# Side-chain swaps in an antibody Fv against a Verrucomicrobiota glutaredoxin domain-containing protein

Target, a glutaredoxin domain-containing protein from Verrucomicrobiota: MHGLNRKIGDSPTTFIVALLHPFSLTSIVMNTPILYIKSGCPWCTEALSFFSANNVRLETREVRSNKAFMEQMVKHSNQTKTPTFVHGQFVVADFDIGEFKAALNQAPAVKAELGL

Starting Fv: VH: EVQLVESGAEVKKPGASVKVSCKASGYTFTNTYIHWVRQAPGQRLEWMGWIDLKKGETKYSQKFQDRVTITRDTSASTAYMELSSLRSEDTAIYYCARPKKSSDDDDDDDFHGKMSYWGQGTLVTVSS VL: QSALTQPASVSGSPGQSITISCTGTSSDIGGYNYVSWFQQHPGKAPKLMLYDVSNPRSGVSSRFSGSKSGNTASLTISGLQAEDEADYYCSSGTSDKTVVFGGGTKLTVL

Folding the sequences together gives this model.
């Protein structure tokens, strides 16, 4: 991944940066996006398939079985609907893939970070 | 990308039937309903009906219920609208539309008419 | 079943705010929160702007907002721009699991 020197947010992120060799690949480790989902949600299944097919690493948080995850999602989105994608200040709630892509087109820096 | 692609324009005589197709791509076809909406030139949008693509259940506008049939072919990801006994006032653009995804907890949201994706429209002209 | 009632036309100047009303009955707008608003430019299919009364579709400007009171829903467009000139339709789900559209409103930006 050449040419990307963008620092991702203020969140603590475990990363390795190889800065010392002129031929070293510079690795930038970003905060892992979070996808809030509900068990049995077919739109969540579609979203997971999309992100997997496009090699987008993310953390999945199931909100029916975990009250704290539901509270987190509501804090980000002001709603209880899934799927909800969170990456820093970029939040897309209650989406299908077409809606996610439309939101992403308005956030070109995030789009680039996700490799989309 | 999510797309709804309709069949080409049709010219029909009064009393004939027309069957418009709507091929969906970019999402799981049976996750949503398909609605049919028409618009005569210079006129308002008119809802014609919906189909539950998973179950095959339909609901029709009272205005059209005696002449419209909505069907699907799930293996082809295609919905169809057939309008019979055509009249000159049936000259219109016919749209298929897919609702915004349903609520996680209520699949029936699909019939509420929040149509987030639309086909390009099919002009049907009925002339003597 | 009657169409929802909208004004035939509304106009405003760039930078102003305008409101378009959509009046139904207790069997649709009054009884449910299933109001949608669509923008339609000439020769194009309708575009969903708002759903469930007030929720913007992803990618729709925050200049578009929605509300309802009783049997009347409202679309408000703030900071009018030339490209907002279009036809606007409301719709609602009904108690019979059908959909009804309003008659449409032509917005002119002067």
């Amino acid at each position: 991944m050449h040419g990307l020197n963008r620092k991702i947010g203020d969140s603590p992120t475990t990363f390795i940066v190889a800065l010392l060799h002129p031929f070293s690949l510079t690795s930038i480790v970003m905060n892992t996006p979070i996808l809030y989902i509900k068990s049995g949600c077919p739109w969540c299944t579609e979203a997971l398939s999309f992100f997997s097919a496009n090699n987008v690493r993310l953390e999945t948080r199931e909100v029916r079985s975990n009250k704290a995850f539901m509270e987190q999602m509501v804090k980000h989105s002001n709603q209880t609907k899934t799927p909800t994608f969170v990456h820093g200040q970029f939040v897309v709630a209650d989406f299908d893939i077409g809606e996610f892509k439309a939101a992403l087109n308005q956030a070109p820096a995030v789009k680039a970070e996700l490799g989309l | 990308e999510v797309q709804l692609v309709e069949s080409g324009a049709e010219v029909k005589k009064p009393g004939a039937s027309v069957k418009v197709s709507c091929k969906a791509s970019g999402y799981t076809f049976t996750n949503t309903y398909i609605h049919w909406v028409r618009q005569a030139p210079g006129q308002r949008l008119e809802w014609m009906g919906w189909i539950d693509l998973k179950k095959g259940e339909t609901k029709y506008s009272q205005k059209f219920q005696d002449r419209v049939t909505i069907t699907r072919d799930t293996s082809a990801s295609t919905a169809y609208m057939e309008l019979s006994s055509l009249r000159s006032e049936d000259t219109a653009i016919y749209y298929c539309a897919r609702p915004k995804k349903s609520s996680d907890d209520d699949d029936d949201d699909d019939f509420h008419g929040k149509m987030s994706y639309w086909g390009q429209g099919t002009l049907v002209t009925v002339s003597s | 079943q009657s169409a929802l009632t909208q004004p035939a036309s509304v106009s405003g100047s760039p930078g102003q705010s305008i409101t378009i009303s959509c009046t139904g009955t207790s069997s649709d707008i009054g009884g449910y929160n299933y109001v949608s608003w669509f923008q339609q430019h000439p020769g194009k299919a309708p575009k969903l702007m708002l759903y469930d009364v007030s929720n913007p579709r992803s990618g729709v400007s925050s200049r578009f907002s929605g509300s309802k009171s009783g049997n009347t829903a409202s679309l408000t467009i703030s900071g009018l721009q030339a490209e907002d000139e279009a036809d606007y339709y409301c719709s609602s789900g009904t108690s019979d699991k059908t959909v009804v559209f309003g008659g449409g409103t032509k917005l002119t930006v002067l």

The site combined helical Trp43 and Glu99 with loops bearing basic Lys38 and Arg64 and acidic Asp94 and Asp96. CDR-H3 supplied most of the starting contacts. Every structure and binding outcome here was computed rather than measured. Numbering is sequential along each chain; antibody residues carry VH or VL, and unprefixed residues are the target's.

## Step 1: VH p.Tyr117Arg

VH Tyr117, in CDR-H3, lay against Asp96 and hydrogen-bonded to it and the Glu99 backbone. Predicted recognition was poorer in the variant, and the swap was dropped. The model could not place this variant reliably, leaving the cause uncertain.

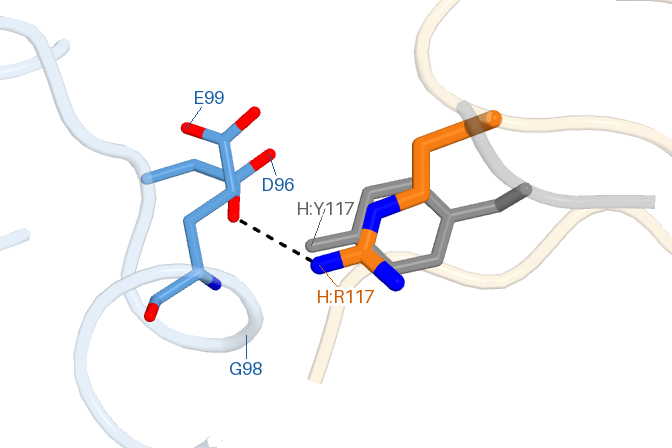
VH p.Tyr117Arg near Asp96 and Glu99, with the old side chain gray, the new one orange and target residues blue. Each close-up shows one of several predicted models, with close polar atoms joined by dashes; some don't hold up in repeat predictions, and the text doesn't count them.

## Step 2: VL p.Arg57Tyr/p.Ser58Val

In CDR-L2, VL Arg57 grazed Glu99, while VL Ser58 rested on that residue and hydrogen-bonded to its backbone. One would expect this variant to bind much more tightly than the starting Fv, and both swaps were kept. The tyrosine packed against and hydrogen-bonded to Glu99, and the valine met Glu99, Ala102 and Ala103. Covering this partly nonpolar helix probably helped, though neither swap was tested alone.

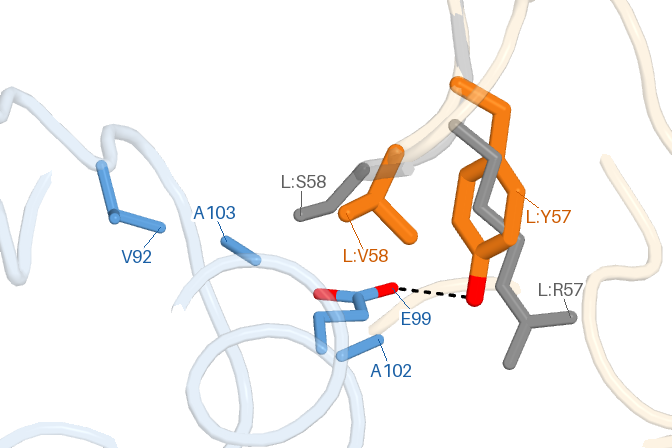
VL p.Arg57Tyr/p.Ser58Val beside Val92, Glu99, Ala102 and Ala103.

## Step 3: VH p.Arg98Glu/p.Asp105Tyr

In CDR-H3, VH Arg98 formed a salt bridge with Asp96, and VH Asp105 another with Lys38. The model suggested affinity far below that of the best design so far, and the pair was discarded. The glutamate found no stable partner, the tyrosine lay against Gly40, Cys41 and Pro42, and the pose shifted. Losing both bridges and placing an acid near Asp96 may have combined to do the damage.

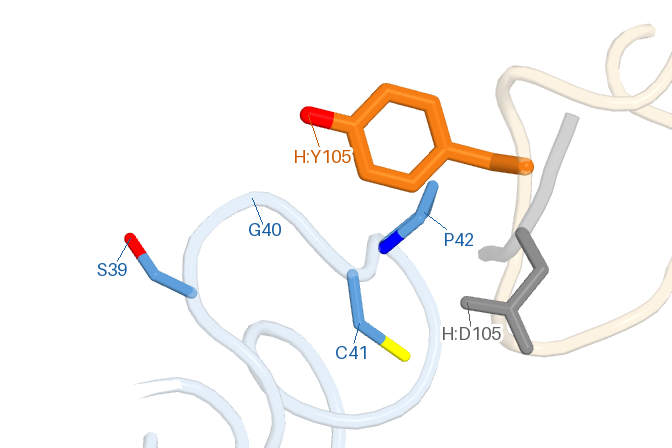
VH p.Asp105Tyr near Gly40, Cys41 and Pro42, with the old binder overlaid on the new pose.

## Step 4: VH p.Asp108Leu

VH Asp108, in CDR-H3, had no persistent target contact. Predicted recognition was essentially intact, and the aspartate stayed. Leucine also remained out of contact, which probably explains the tolerance.

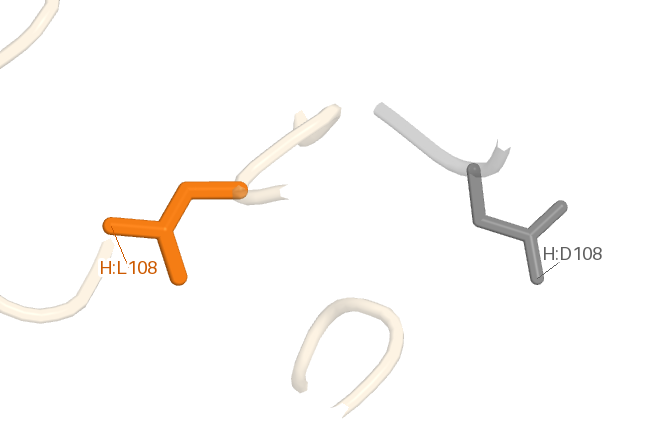
VH p.Asp108Leu, old binder overlaid on the new pose, with no target residue close enough to draw.

## Step 5: VH p.Asp104Gln/p.Tyr117Lys

VH Asp104, in CDR-H3, packed against Lys38 and Cys41, paired with the Lys38 charge and hydrogen-bonded to Thr82 and, through its backbone, Arg64. VH Tyr117 held Asp96. Much weaker binding would be expected of the variant, which was set aside. Neither replacement engaged the target consistently. Glutamine lacks the charge that suited Lys38, and lysine did not pair with Asp96, so either loss could have contributed.

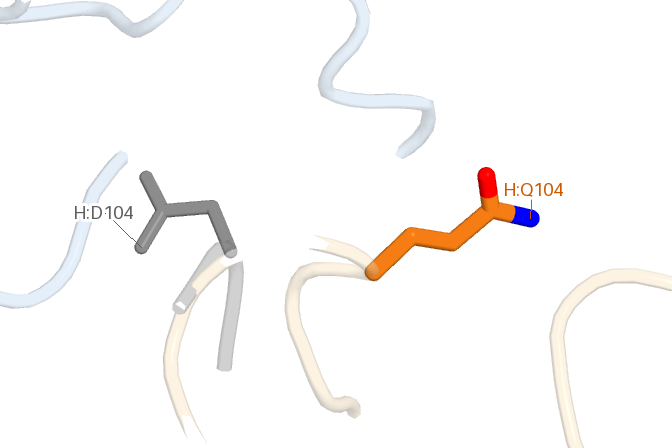
VH p.Asp104Gln, old binder overlaid on the new pose, with no target residue near enough to show.

## Step 6: VH p.Tyr117His

VH Tyr117 still packed against and hydrogen-bonded to Asp96. The model put affinity lower with histidine, so tyrosine remained. The smaller ring only brushed Asp96, suggesting that tyrosine's reach and hydroxyl mattered.

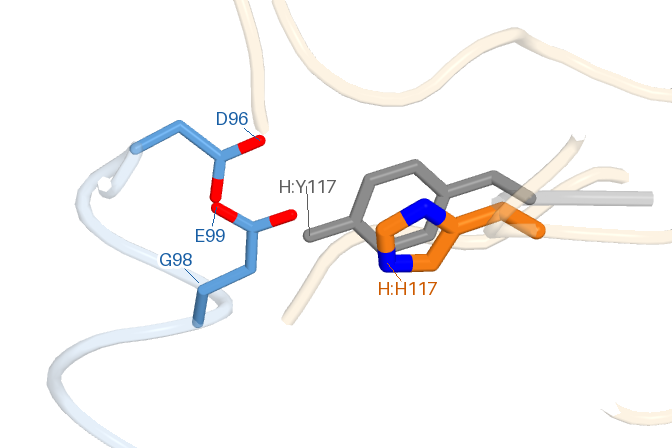
VH p.Tyr117His beside Asp96, Gly98 and Glu99.

## Step 7: VH p.Asp104His / VL p.Tyr57Asn

VH Asp104 engaged Lys38, Cys41, Arg64 and Thr82, while VL Tyr57 gripped Glu99. Computed recognition was far poorer, and neither swap was retained. Histidine touched only Pro42, and asparagine scarcely reached Glu99. Contacts thinned on both sides of the site, plausibly explaining the loss without showing which swap cost more.

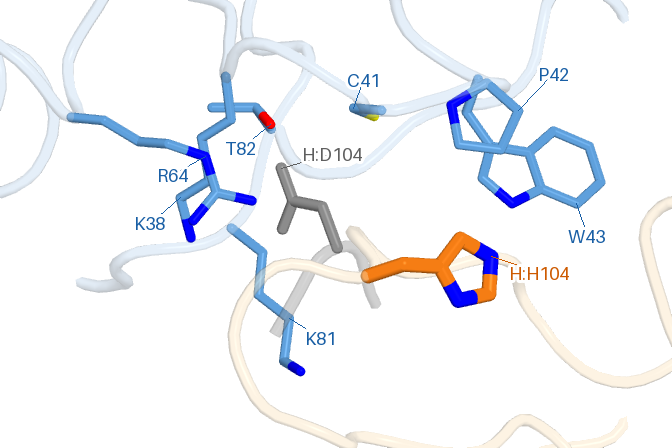
VH p.Asp104His among Lys38, Cys41, Pro42, Arg64 and Thr82.

## Step 8: VH p.Thr32Gly/p.Ser103Thr

VH Thr32, in CDR-H1, leaned on Trp43, and VH Ser103, in CDR-H3, skimmed Lys81. One would expect the variant to bind more weakly, and it was dropped. Glycine lost the contact, while the new threonine only grazed Trp43, Lys81 and Asp94. Glycine's flexibility or threonine's branching may have unsettled the loops; the contacts did not settle this.

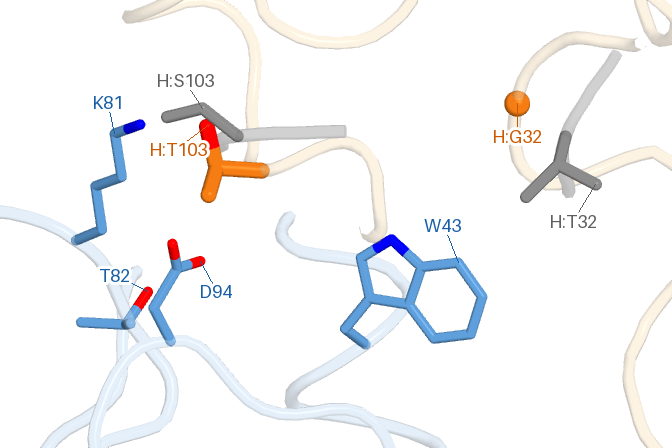
VH p.Thr32Gly/p.Ser103Thr near Trp43, Lys81, Thr82 and Asp94.

## Step 9: VH p.Thr32Arg

VH Thr32 again started against Trp43. The model suggested higher affinity than before, and the swap was carried forward. Arginine itself hardly touched Trp43, and neighboring CDR-H1 contacts with Trp43 and Glu46 disappeared. However, VH Ser103 gained a hydrogen bond to Lys81, VL Tyr51 one to Gln79, and VH Asp105 a salt bridge to Arg64. The benefit was therefore probably indirect.

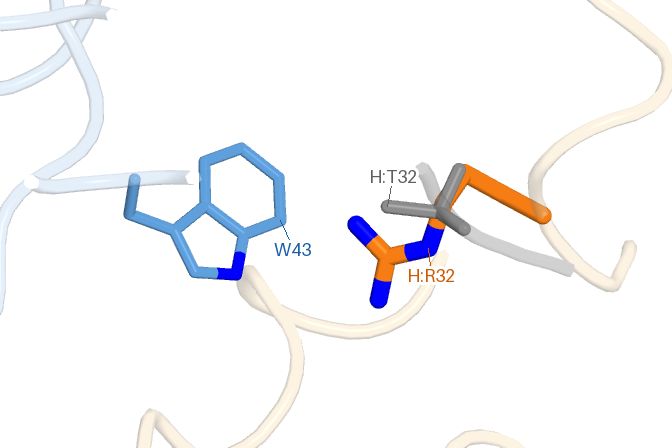
VH p.Thr32Arg beside Trp43.

## Step 10: VH p.Lys100His

VH Lys100, in CDR-H3, formed salt bridges with Asp94 and Glu99, packed against Asp94 and hydrogen-bonded to its backbone. Predicted recognition was much poorer in the variant, so lysine stayed. Histidine hydrogen-bonded to both acids but formed neither salt bridge. Because histidine is mostly neutral, this pointed to a need for positive charge.

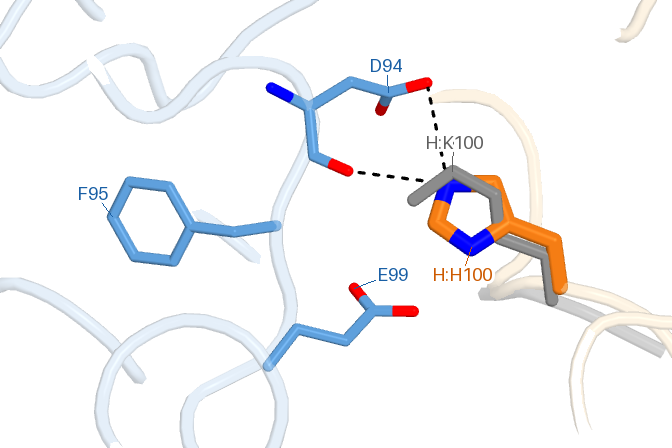
VH p.Lys100His near Asp94, Phe95 and Glu99.

## Step 11: VH p.Lys101Arg/p.Tyr117Phe

VH Lys101, in CDR-H3, nestled among Trp43, Asp94, Phe95 and Asp96, pairing with Asp94 and hydrogen-bonding to the Thr82 backbone. VH Tyr117 hydrogen-bonded to Asp96. The variant would be expected to bind far more weakly and was discarded. Arginine still met Trp43 and Asp96 but traded the Asp94 and Thr82 bonds for one to the Phe95 backbone. Phenylalanine merely brushed Glu99. A bulkier charged tip, a missing hydroxyl or both could have been responsible.

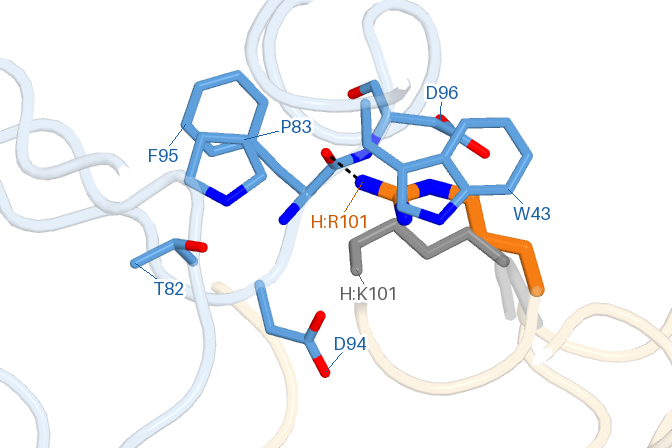
VH p.Lys101Arg among Trp43, Thr82, Asp94, Phe95 and Asp96.

## Step 12: VH p.Glu57Asp / VL p.Pro56Arg

VH Glu57, in CDR-H2, had no lasting target contact, and VL Pro56, in CDR-L2, lightly touched Gln79. Modelled affinity rose, and both swaps were kept. Neither new residue held the target, but VL Asn55 gained a hydrogen bond to Gln79. Removing proline may have freed the loop, although the two swaps were never separated.

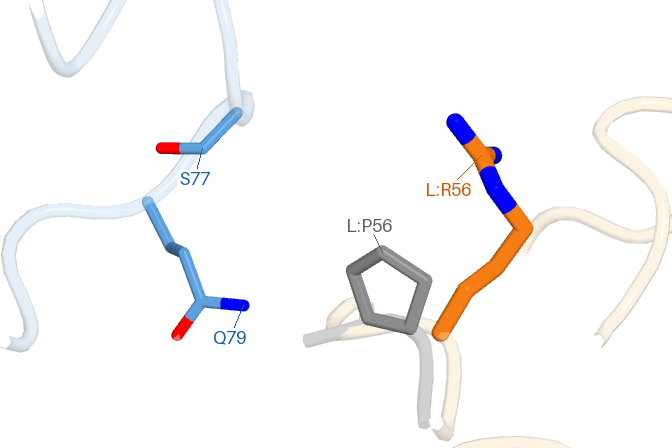
VL p.Pro56Arg near Ser77 and Gln79.

## Step 13: VH p.Asp110Tyr

VH Asp110, in CDR-H3, made no regular target contact. Predicted recognition was poorer, and the swap was dropped. Tyrosine found no partner either, while VH Lys101 lost its packing against Asp96 and VL Asn55 its bond to Gln79. An effect on loop shape was possible, but direct contacts offered no explanation.

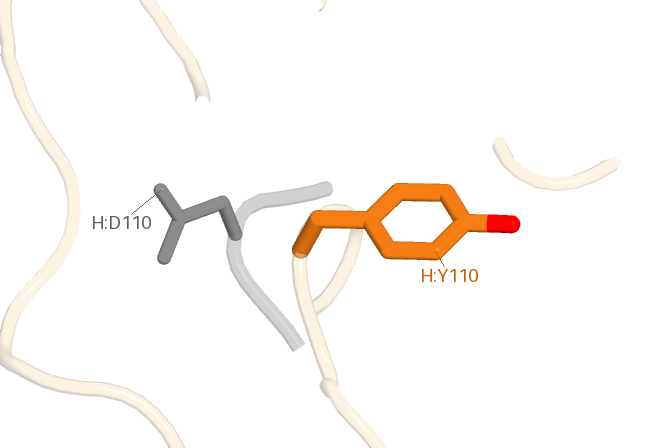
VH p.Asp110Tyr, with no target residue close enough to draw.

## Step 14: VH p.Ser102Gln / VL p.Tyr57Arg

VH Ser102, in CDR-H3, hydrogen-bonded to Trp43 through both backbone and side chain, and VL Tyr57 held Glu99. One would expect much weaker binding than with the best design so far, and the pair was discarded. Arginine formed a salt bridge with Glu99, but glutamine only grazed Trp43. The pose shifted, costing VH Lys100 its Asp94 bridge and VH Lys101 its Thr82 and Phe95 contacts. Glutamine may have been too long, though losing the tyrosine could also have contributed.

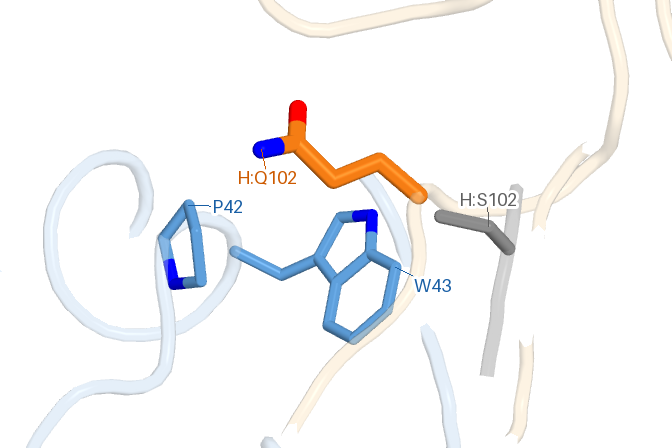
VH p.Ser102Gln beside Pro42 and Trp43.

## The resulting design

The best design overall came from step 12 and carried VH p.Thr32Arg/p.Glu57Asp and VL p.Pro56Arg/p.Arg57Tyr/p.Ser58Val. Its interface was modelled with confidence, and its predicted binding far exceeded that of the starting Fv.

Final Fv: VH: EVQLVESGAEVKKPGASVKVSCKASGYTFTNRYIHWVRQAPGQRLEWMGWIDLKKGDTKYSQKFQDRVTITRDTSASTAYMELSSLRSEDTAIYYCARPKKSSDDDDDDDFHGKMSYWGQGTLVTVSS VL: QSALTQPASVSGSPGQSITISCTGTSSDIGGYNYVSWFQQHPGKAPKLMLYDVSNRYVGVSSRFSGSKSGNTASLTISGLQAEDEADYYCSSGTSDKTVVFGGGTKLTVL

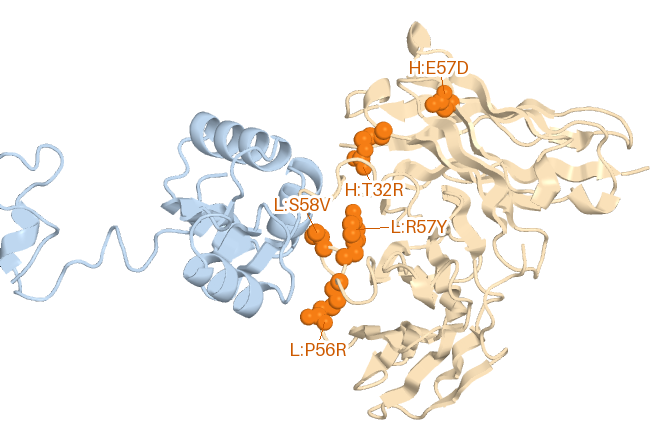
The final complex, with the target pale blue, the binder pale orange and side chains that differ from the start as orange spheres.

## What this target wants from a binder

The predictions favored a CDR-H3 that matched the site's charges: lysines at VH 100 and 101 for Asp94 and Glu99, and aspartates at VH 104 and 105 for Lys38. They also favored a small serine at VH 102 against Trp43 and tyrosine at VH 117 for Asp96. In CDR-L2, tyrosine at VL 57 and valine at VL 58 covered the Glu99–Ala103 helix, while VL Asn55 reached Gln79. Arginine at VH 32 seemed to help indirectly. Support was most direct for VH 32, 100 and 117, where swaps were tested singly.

The predictions argued against neutralizing the charged contacts, reversing the charge at VH 98, enlarging VH 101 or 102, or replacing the tyrosines at VH 117 and VL 57, though most of that evidence came from paired swaps. Positions out of contact were not automatically free: VH 108 tolerated leucine, but tyrosine at VH 110 lowered predicted affinity.